Researcher: The target is a metazoan DUF4440 domain-containing protein, and the site spans a helical stretch, nearby strands and loops. The binder is a nanobody, numbered sequentially rather than by an antibody scheme.

Target: MSTLKDEIEACNVKFMAAFDKGDMAALSLCYSEDCKLMPTGAGVMEGREAVPKIFQSVRDAGATKVVLRTVEVGPMGGGDVVYERGSYTFYKGDGSTFDDGKYVVIWKRIGGQLYLYTDIFNTNGSQ

Starting nanobody: QVQLQESGGGLVQAGGSLRLSCAASGSIASFLALGWYRQAPGKQRELVAVIKILHTKYADSVKGRFTISRDNAKNTVYLQMDSLRPEDTAVYYCNAGEDFDDEDQYWGQGTQVTVSS

The two are predicted to dock like this:
Amino acid sequence: MSTLKDEIEACNVKFMAAFDKGDMAALSLCYSEDCKLMPTGAGVMEGREAVPKIFQSVRDAGATKVVLRTVEVGPMGGGDVVYERGSYTFYKGDGSTFDDGKYVVIWKRIGGQLYLYTDIFNTNGSQ
Amino acid sequence: QVQLQESGGGLVQAGGSLRLSCAASGSIASFLALGWYRQAPGKQRELVAVIKILHTKYADSVKGRFTISRDNAKNTVYLQMDSLRPEDTAVYYCNAGEDFDDEDQYWGQGTQVTVSS
């Protein structure tokens, strides 16, 4: 039986694969329909339609790969809600760093599947 | 759809400072790019500074002297210009992109900055 952290990391593998392929449809399906995204450089963006806007713009600026590193995972409110804290690195095509930072995300279990509901990620760099 | 209005331009002596403001008629929270461009007489419009998701870029000629920022609560973008030089003289334009497609770009009417020696 896999741990909750194992389950979250499996979801993140799907996220990373979708971003790395530039598959915005697959990336969008990692999120709930009513998701909230809060990246550095934007305000609060709402709904699945925000996902390609954010991540395609990151790819267009030169990022071609993302690595997510889960640090902490825990259940909330009877287990249908899960928090995750971690770090990220976006890489350019030449293998150099585009951006690195940290995130806190809230996952929701909907129909047995985990979806990203609230996603704040924040660069370690100066803005 | 969204209108941009620049303000804060004017005449300033070399070494001085100005702060440009760009007020939007609506929310800028979801904009993917917010920037400032400038155009001197007889020259092409050139990038000065842009805020994108996870990425802020400055023209080499202004690095260390100019700072771009955004205030989503006020729907305003700023350009703080320090250590001004006569070659910074230009009309400054605010620019905003709402989507990753180029079709959703908005421009202000511009504000004149004149730097005297």

Modeller: Every structure and binding outcome here is computed, and none is measured. At the start, the nanobody's CDR1 loop lies by target Gly43 and Met45, CDR2 reaches toward target Phe90 and Phe121, and CDR3 meets the helix.

Researcher: Does changing binder leucine 54 to arginine leave affinity intact?

Modeller: No, predicted affinity drops sharply. In CDR2, Leu54 makes a backbone hydrogen bond with target Thr40 and nestles against target Val58, Phe90, Asp99 and Phe121. The mutant has no reliable placement, plausibly because a long, charged side chain suits this largely hydrophobic patch poorly.

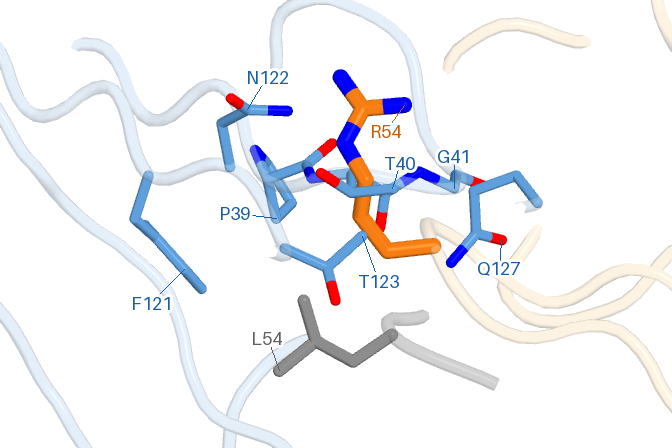
Leucine 54 to arginine, overlaid on the earlier pose near target Thr40 and Phe121, with the old side chain gray, the new one orange and target residues blue. The close-ups each come from a single predicted structure, whose polar contacts are dashed; the text goes by what most predictions agree on, which may be fewer bonds.

Researcher: What happens to binding with serine 30 to alanine and lysine 52 to serine?

Modeller: It is predicted to deteriorate badly. Binder Ser30 rests on target Met45, while binder Lys52 only grazes target Gly41. No dependable pose emerges, and neither substitution can be blamed alone.

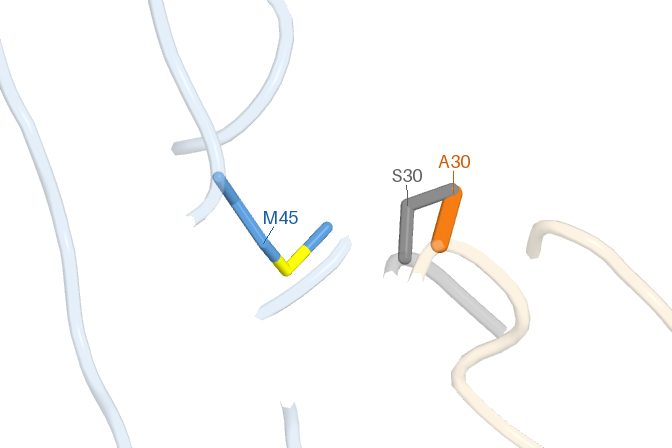
Serine 30 to alanine, beside target Met45.

Researcher: If the working design acquires histidine 55 to glutamine, which way does binding move?

Modeller: Upward, in the prediction, so Gln55 joins the working design. Histidine at this CDR2 position hardly reaches target Phe98, whereas glutamine lies against it, perhaps because it is more flexible. Meanwhile, binder Ile53 loses its packing with target Ile54, and binder Leu54 its packing with target Thr40.

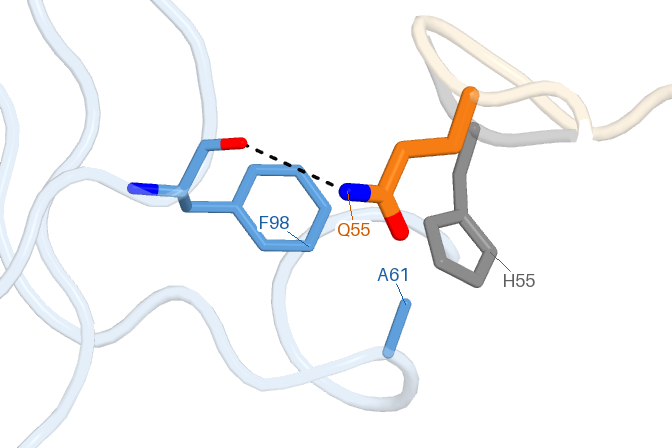
Histidine 55 to glutamine, near target Ala61 and Phe98.

Researcher: What is the effect of phenylalanine 31 to glycine with leucine 32 to threonine?

Modeller: Negative, and strongly so in the prediction. In CDR1, Phe31 skims target Gly41, and Leu32 leans on target Met45 and Lys53. The mutant cannot be placed with confidence. Losing two hydrophobic side chains may both remove packing and loosen the loop.

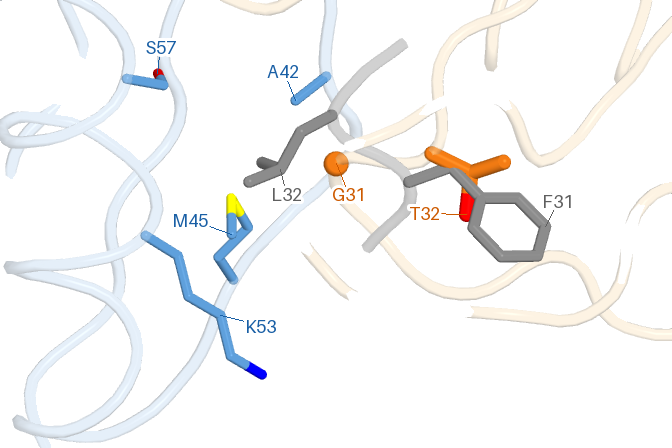
Phenylalanine 31 to glycine and leucine 32 to threonine, near target Met45 and Lys53.

Researcher: Would isoleucine 53 to leucine make a stronger or weaker candidate?

Modeller: Far weaker, as modelled. Binder Ile53 fits against target Pro39, Ala42 and Val58, and leucine yields no convincing pose. The two are equal in size, so branching probably matters here.

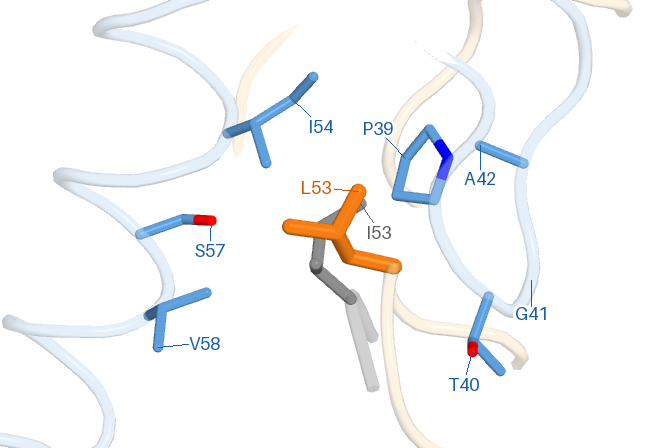
Isoleucine 53 to leucine, among target Pro39, Ala42 and Val58.

Researcher: Does affinity survive isoleucine 53 to aspartate with leucine 54 to alanine?

Modeller: No, computed affinity falls steeply, with no trustworthy pose. The pair puts a charge where the binder meets target Pro39 and Val58, and trims the side chain facing target Phe90 and Phe121. Either could spoil the hydrophobic fit.

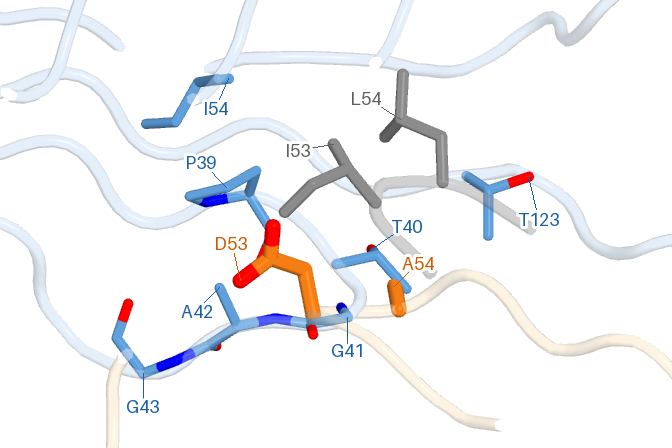
Isoleucine 53 to aspartate and leucine 54 to alanine, overlaid on the earlier pose near target Pro39 and Thr40.

Researcher: What happens with glycine 97 to lysine and phenylalanine 100 to serine?

Modeller: Predicted binding improves, and both substitutions are carried forward. Neither residue at binder position 97 holds a steady target contact. Binder Phe100 by now only brushes target Ser57, and serine only brushes target Asp60. These CDR3 contacts do not explain the gain or show which substitution supplies it.

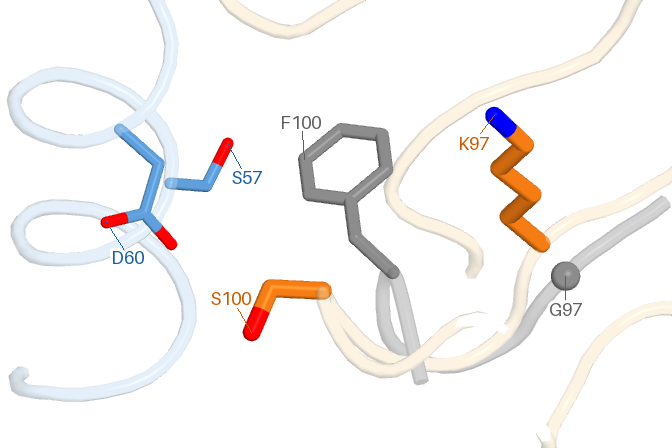
Glycine 97 to lysine and phenylalanine 100 to serine, with target Ser57 and Asp60.

Researcher: Suppose the working design takes leucine 54 to phenylalanine. Where does binding go?

Modeller: Far downward, by prediction. Leucine's fit against target Phe90, Asp99 and Phe121 gives way to an uncertain pose. Hydrophobicity alone seems insufficient, and the rigid ring may not match the space.

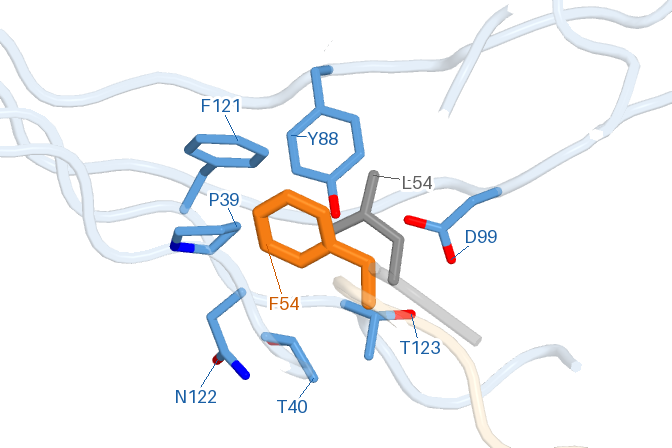
Leucine 54 to phenylalanine, overlaid on the earlier pose near target Tyr88, Asp99 and Phe121.

Researcher: What is the effect of alanine 29 to phenylalanine?

Modeller: Negative, as computed. Both versions of this CDR1 residue touch target Gly43 and share a backbone hydrogen bond with it. The ring finds no new partner, so it may be unhelpful bulk, even though binder Ile53 regains target Ile54.

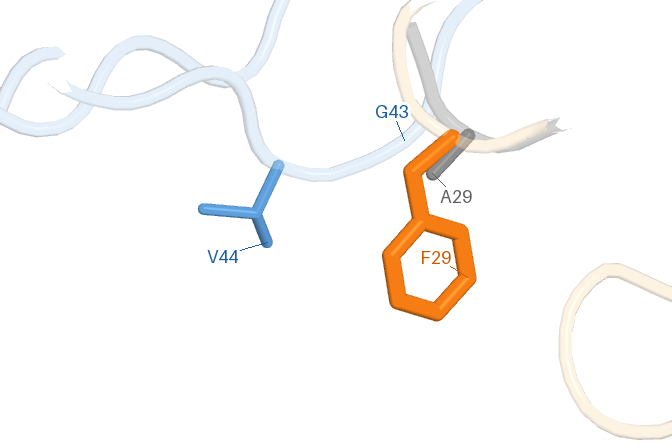
Alanine 29 to phenylalanine, beside target Gly43 and Val44.

Researcher: Is the serine 30 to glycine mutant stronger or weaker?

Modeller: Neither; predicted binding is about equivalent, and serine stays. Contact with target Met45 fades to a light touch, suggesting that this side chain contributes little.

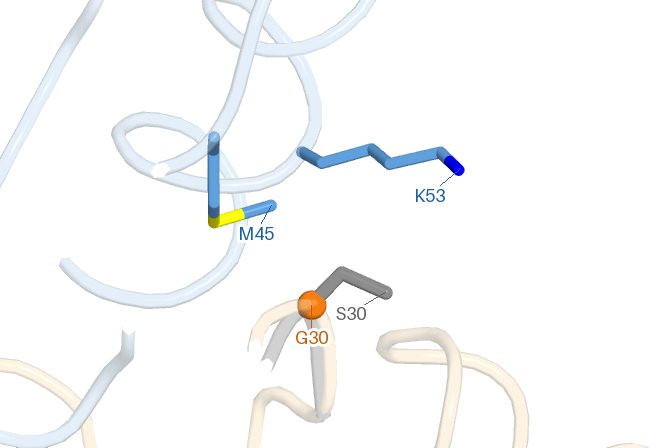
Serine 30 to glycine, near target Met45 and Lys53.

Researcher: Does alanine 29 to leucine preserve affinity?

Modeller: No, expected affinity drops. Leucine still touches target Gly43 but loses the backbone hydrogen bond. Binder Leu32 replaces Ser30 against target Met45, and gains elsewhere, including a hydrogen bond from binder Ser100 to target Asp60, do not compensate. Again, bulk seems unwelcome here.

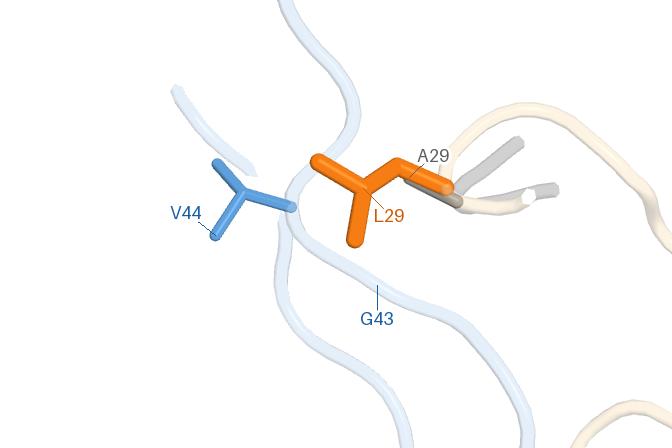
Alanine 29 to leucine, beside target Gly43 and Val44.

Researcher: What becomes of binding with isoleucine 51 to serine?

Modeller: It deteriorates in the model. In CDR2, Ile51 sits against target Gly41, which the smaller, polar serine scarcely reaches. Binder Ile53 also trades target Val58 for target Ile54, so Ile51 may help position the loop.

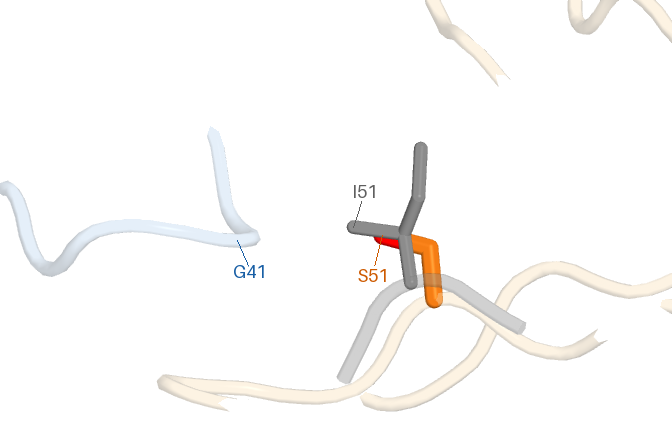
Isoleucine 51 to serine, beside target Gly41.

Researcher: Which way would binding move with leucine 54 to isoleucine and glutamine 55 to lysine?

Modeller: Downward, the prediction says. Isoleucine keeps leucine's partners and adds target Val58 and Phe98. Lysine stays against target Phe98, hydrogen bonds to its backbone and reaches target Gln127. These richer contacts do not explain the loss, and either substitution could be responsible.

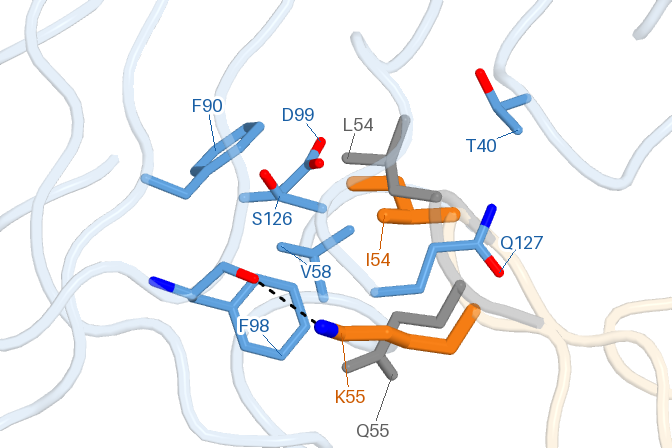
Leucine 54 to isoleucine and glutamine 55 to lysine, near target Val58, Phe90, Phe98 and Gln127.

Researcher: How about phenylalanine 31 to isoleucine with leucine 32 to methionine?

Modeller: Negative, as modelled. Binder position 31 remains at the fringe of target Gly41 and Ala42. Methionine keeps target Lys53 but exchanges target Ser57 for Met45. The original pair may shape CDR1 better, though their effects cannot be separated.

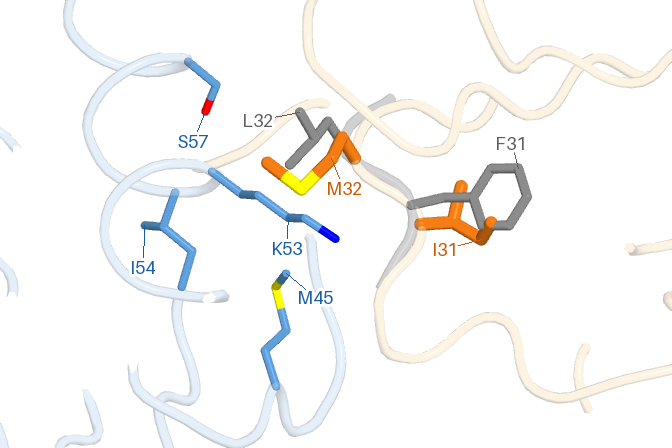
Phenylalanine 31 to isoleucine and leucine 32 to methionine, near target Met45, Lys53 and Ser57.

Researcher: Does leucine 54 to valine give a stronger or weaker candidate?

Modeller: Much weaker, by prediction. The backbone bond to target Thr40 persists, as does packing with target Asp99 and Phe121, but valine meets target Phe98 instead of Phe90. Its shorter, differently branched side chain probably cannot reproduce leucine's fit.

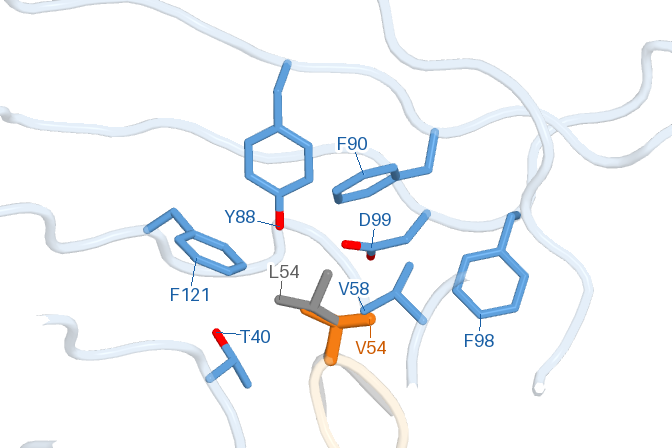
Leucine 54 to valine, among target Phe90, Phe98 and Phe121.

Researcher: Is affinity unchanged by serine 100 to leucine?

Modeller: No, predicted affinity actually increases, and Leu100 enters the working design. Where serine just grazes target Asp60, leucine lies along target Lys53, Gln56 and Ser57, and binder Asp99 also comes against that lysine. Leucine plausibly covers the carbon portions of these polar helix residues.

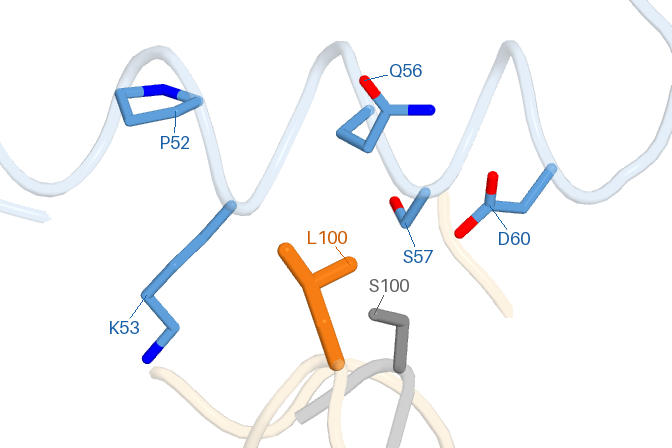
Serine 100 to leucine, near target Lys53, Gln56, Ser57 and Asp60.

Researcher: What happens when the binder carries alanine 29 to serine and serine 30 to threonine?

Modeller: Computed binding stays about level, so neither is kept. The small Ser29 retains the backbone bond with target Gly43. Thr30 still rests on target Met45 but lacks the hydrogen bond that Ser30's backbone now makes to target Lys53. That lysine gains a salt bridge with binder Asp99, while binder Leu32 and Arg70 lose some packing.

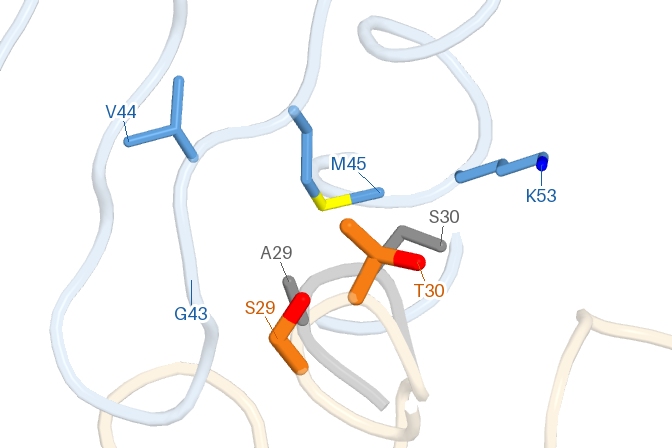
Alanine 29 to serine and serine 30 to threonine, near target Gly43, Met45 and Lys53.

Researcher: Where would binding move with serine 30 to threonine alone?

Modeller: Probably nowhere; the prediction is about flat, and serine remains. The same hydrogen bond is lost and the same salt bridge appears, while binder framework residue Arg70 stops packing against target Ala42. The gains and losses may cancel.

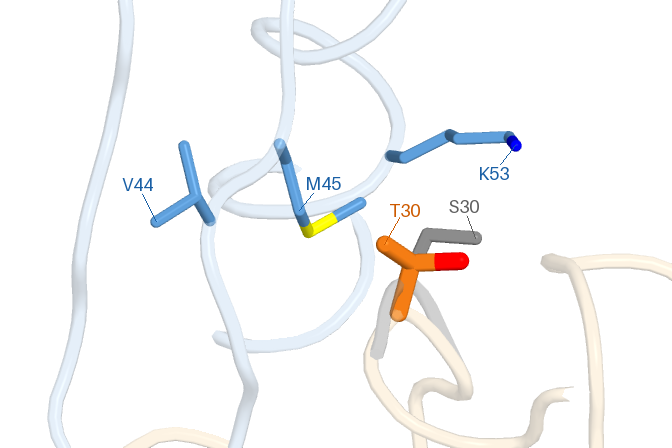
Serine 30 to threonine, near target Val44, Met45 and Lys53.

Researcher: Which design comes out best overall?

Modeller: The one combining histidine 55 to glutamine, glycine 97 to lysine and phenylalanine 100 to leucine. It is predicted to bind far better than the start, with moderate confidence in its interface.

Final nanobody: QVQLQESGGGLVQAGGSLRLSCAASGSIASFLALGWYRQAPGKQRELVAVIKILQTKYADSVKGRFTISRDNAKNTVYLQMDSLRPEDTAVYYCNAKEDLDDEDQYWGQGTQVTVSS

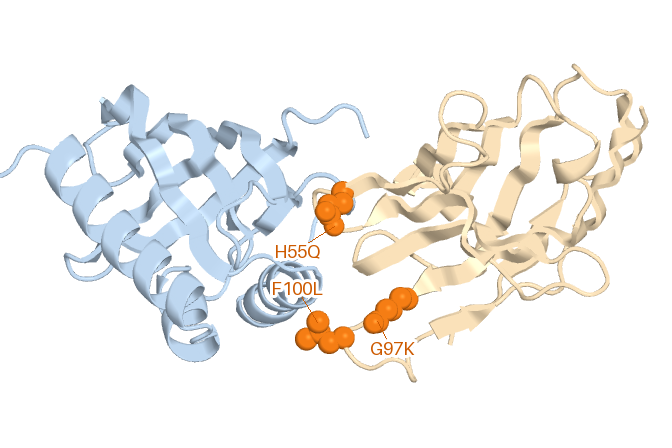
The final complex, with the target pale blue, the binder pale orange and side chains that differ from the start as orange spheres.

Researcher: What does this target want from a binder?

Modeller: The predictions favor a precisely shaped hydrophobic CDR2: Ile51 against target Gly41, Ile53 against target Pro39 and Val58, and Leu54 against target Phe90 and Phe121, its backbone bonded to target Thr40. They also favor binder Gln55 beside target Phe98 and Leu100 along the helix, while Lys97's own contribution is unresolved.

In CDR1, they favor a small residue at 29, bonded through its backbone to target Gly43, and keeping the Phe31 and Leu32 pair. Position 30 accepts serine, glycine or threonine. They argue against bulk at binder position 29, serine at 51, and charge or even modest changes of shape at 53 and 54.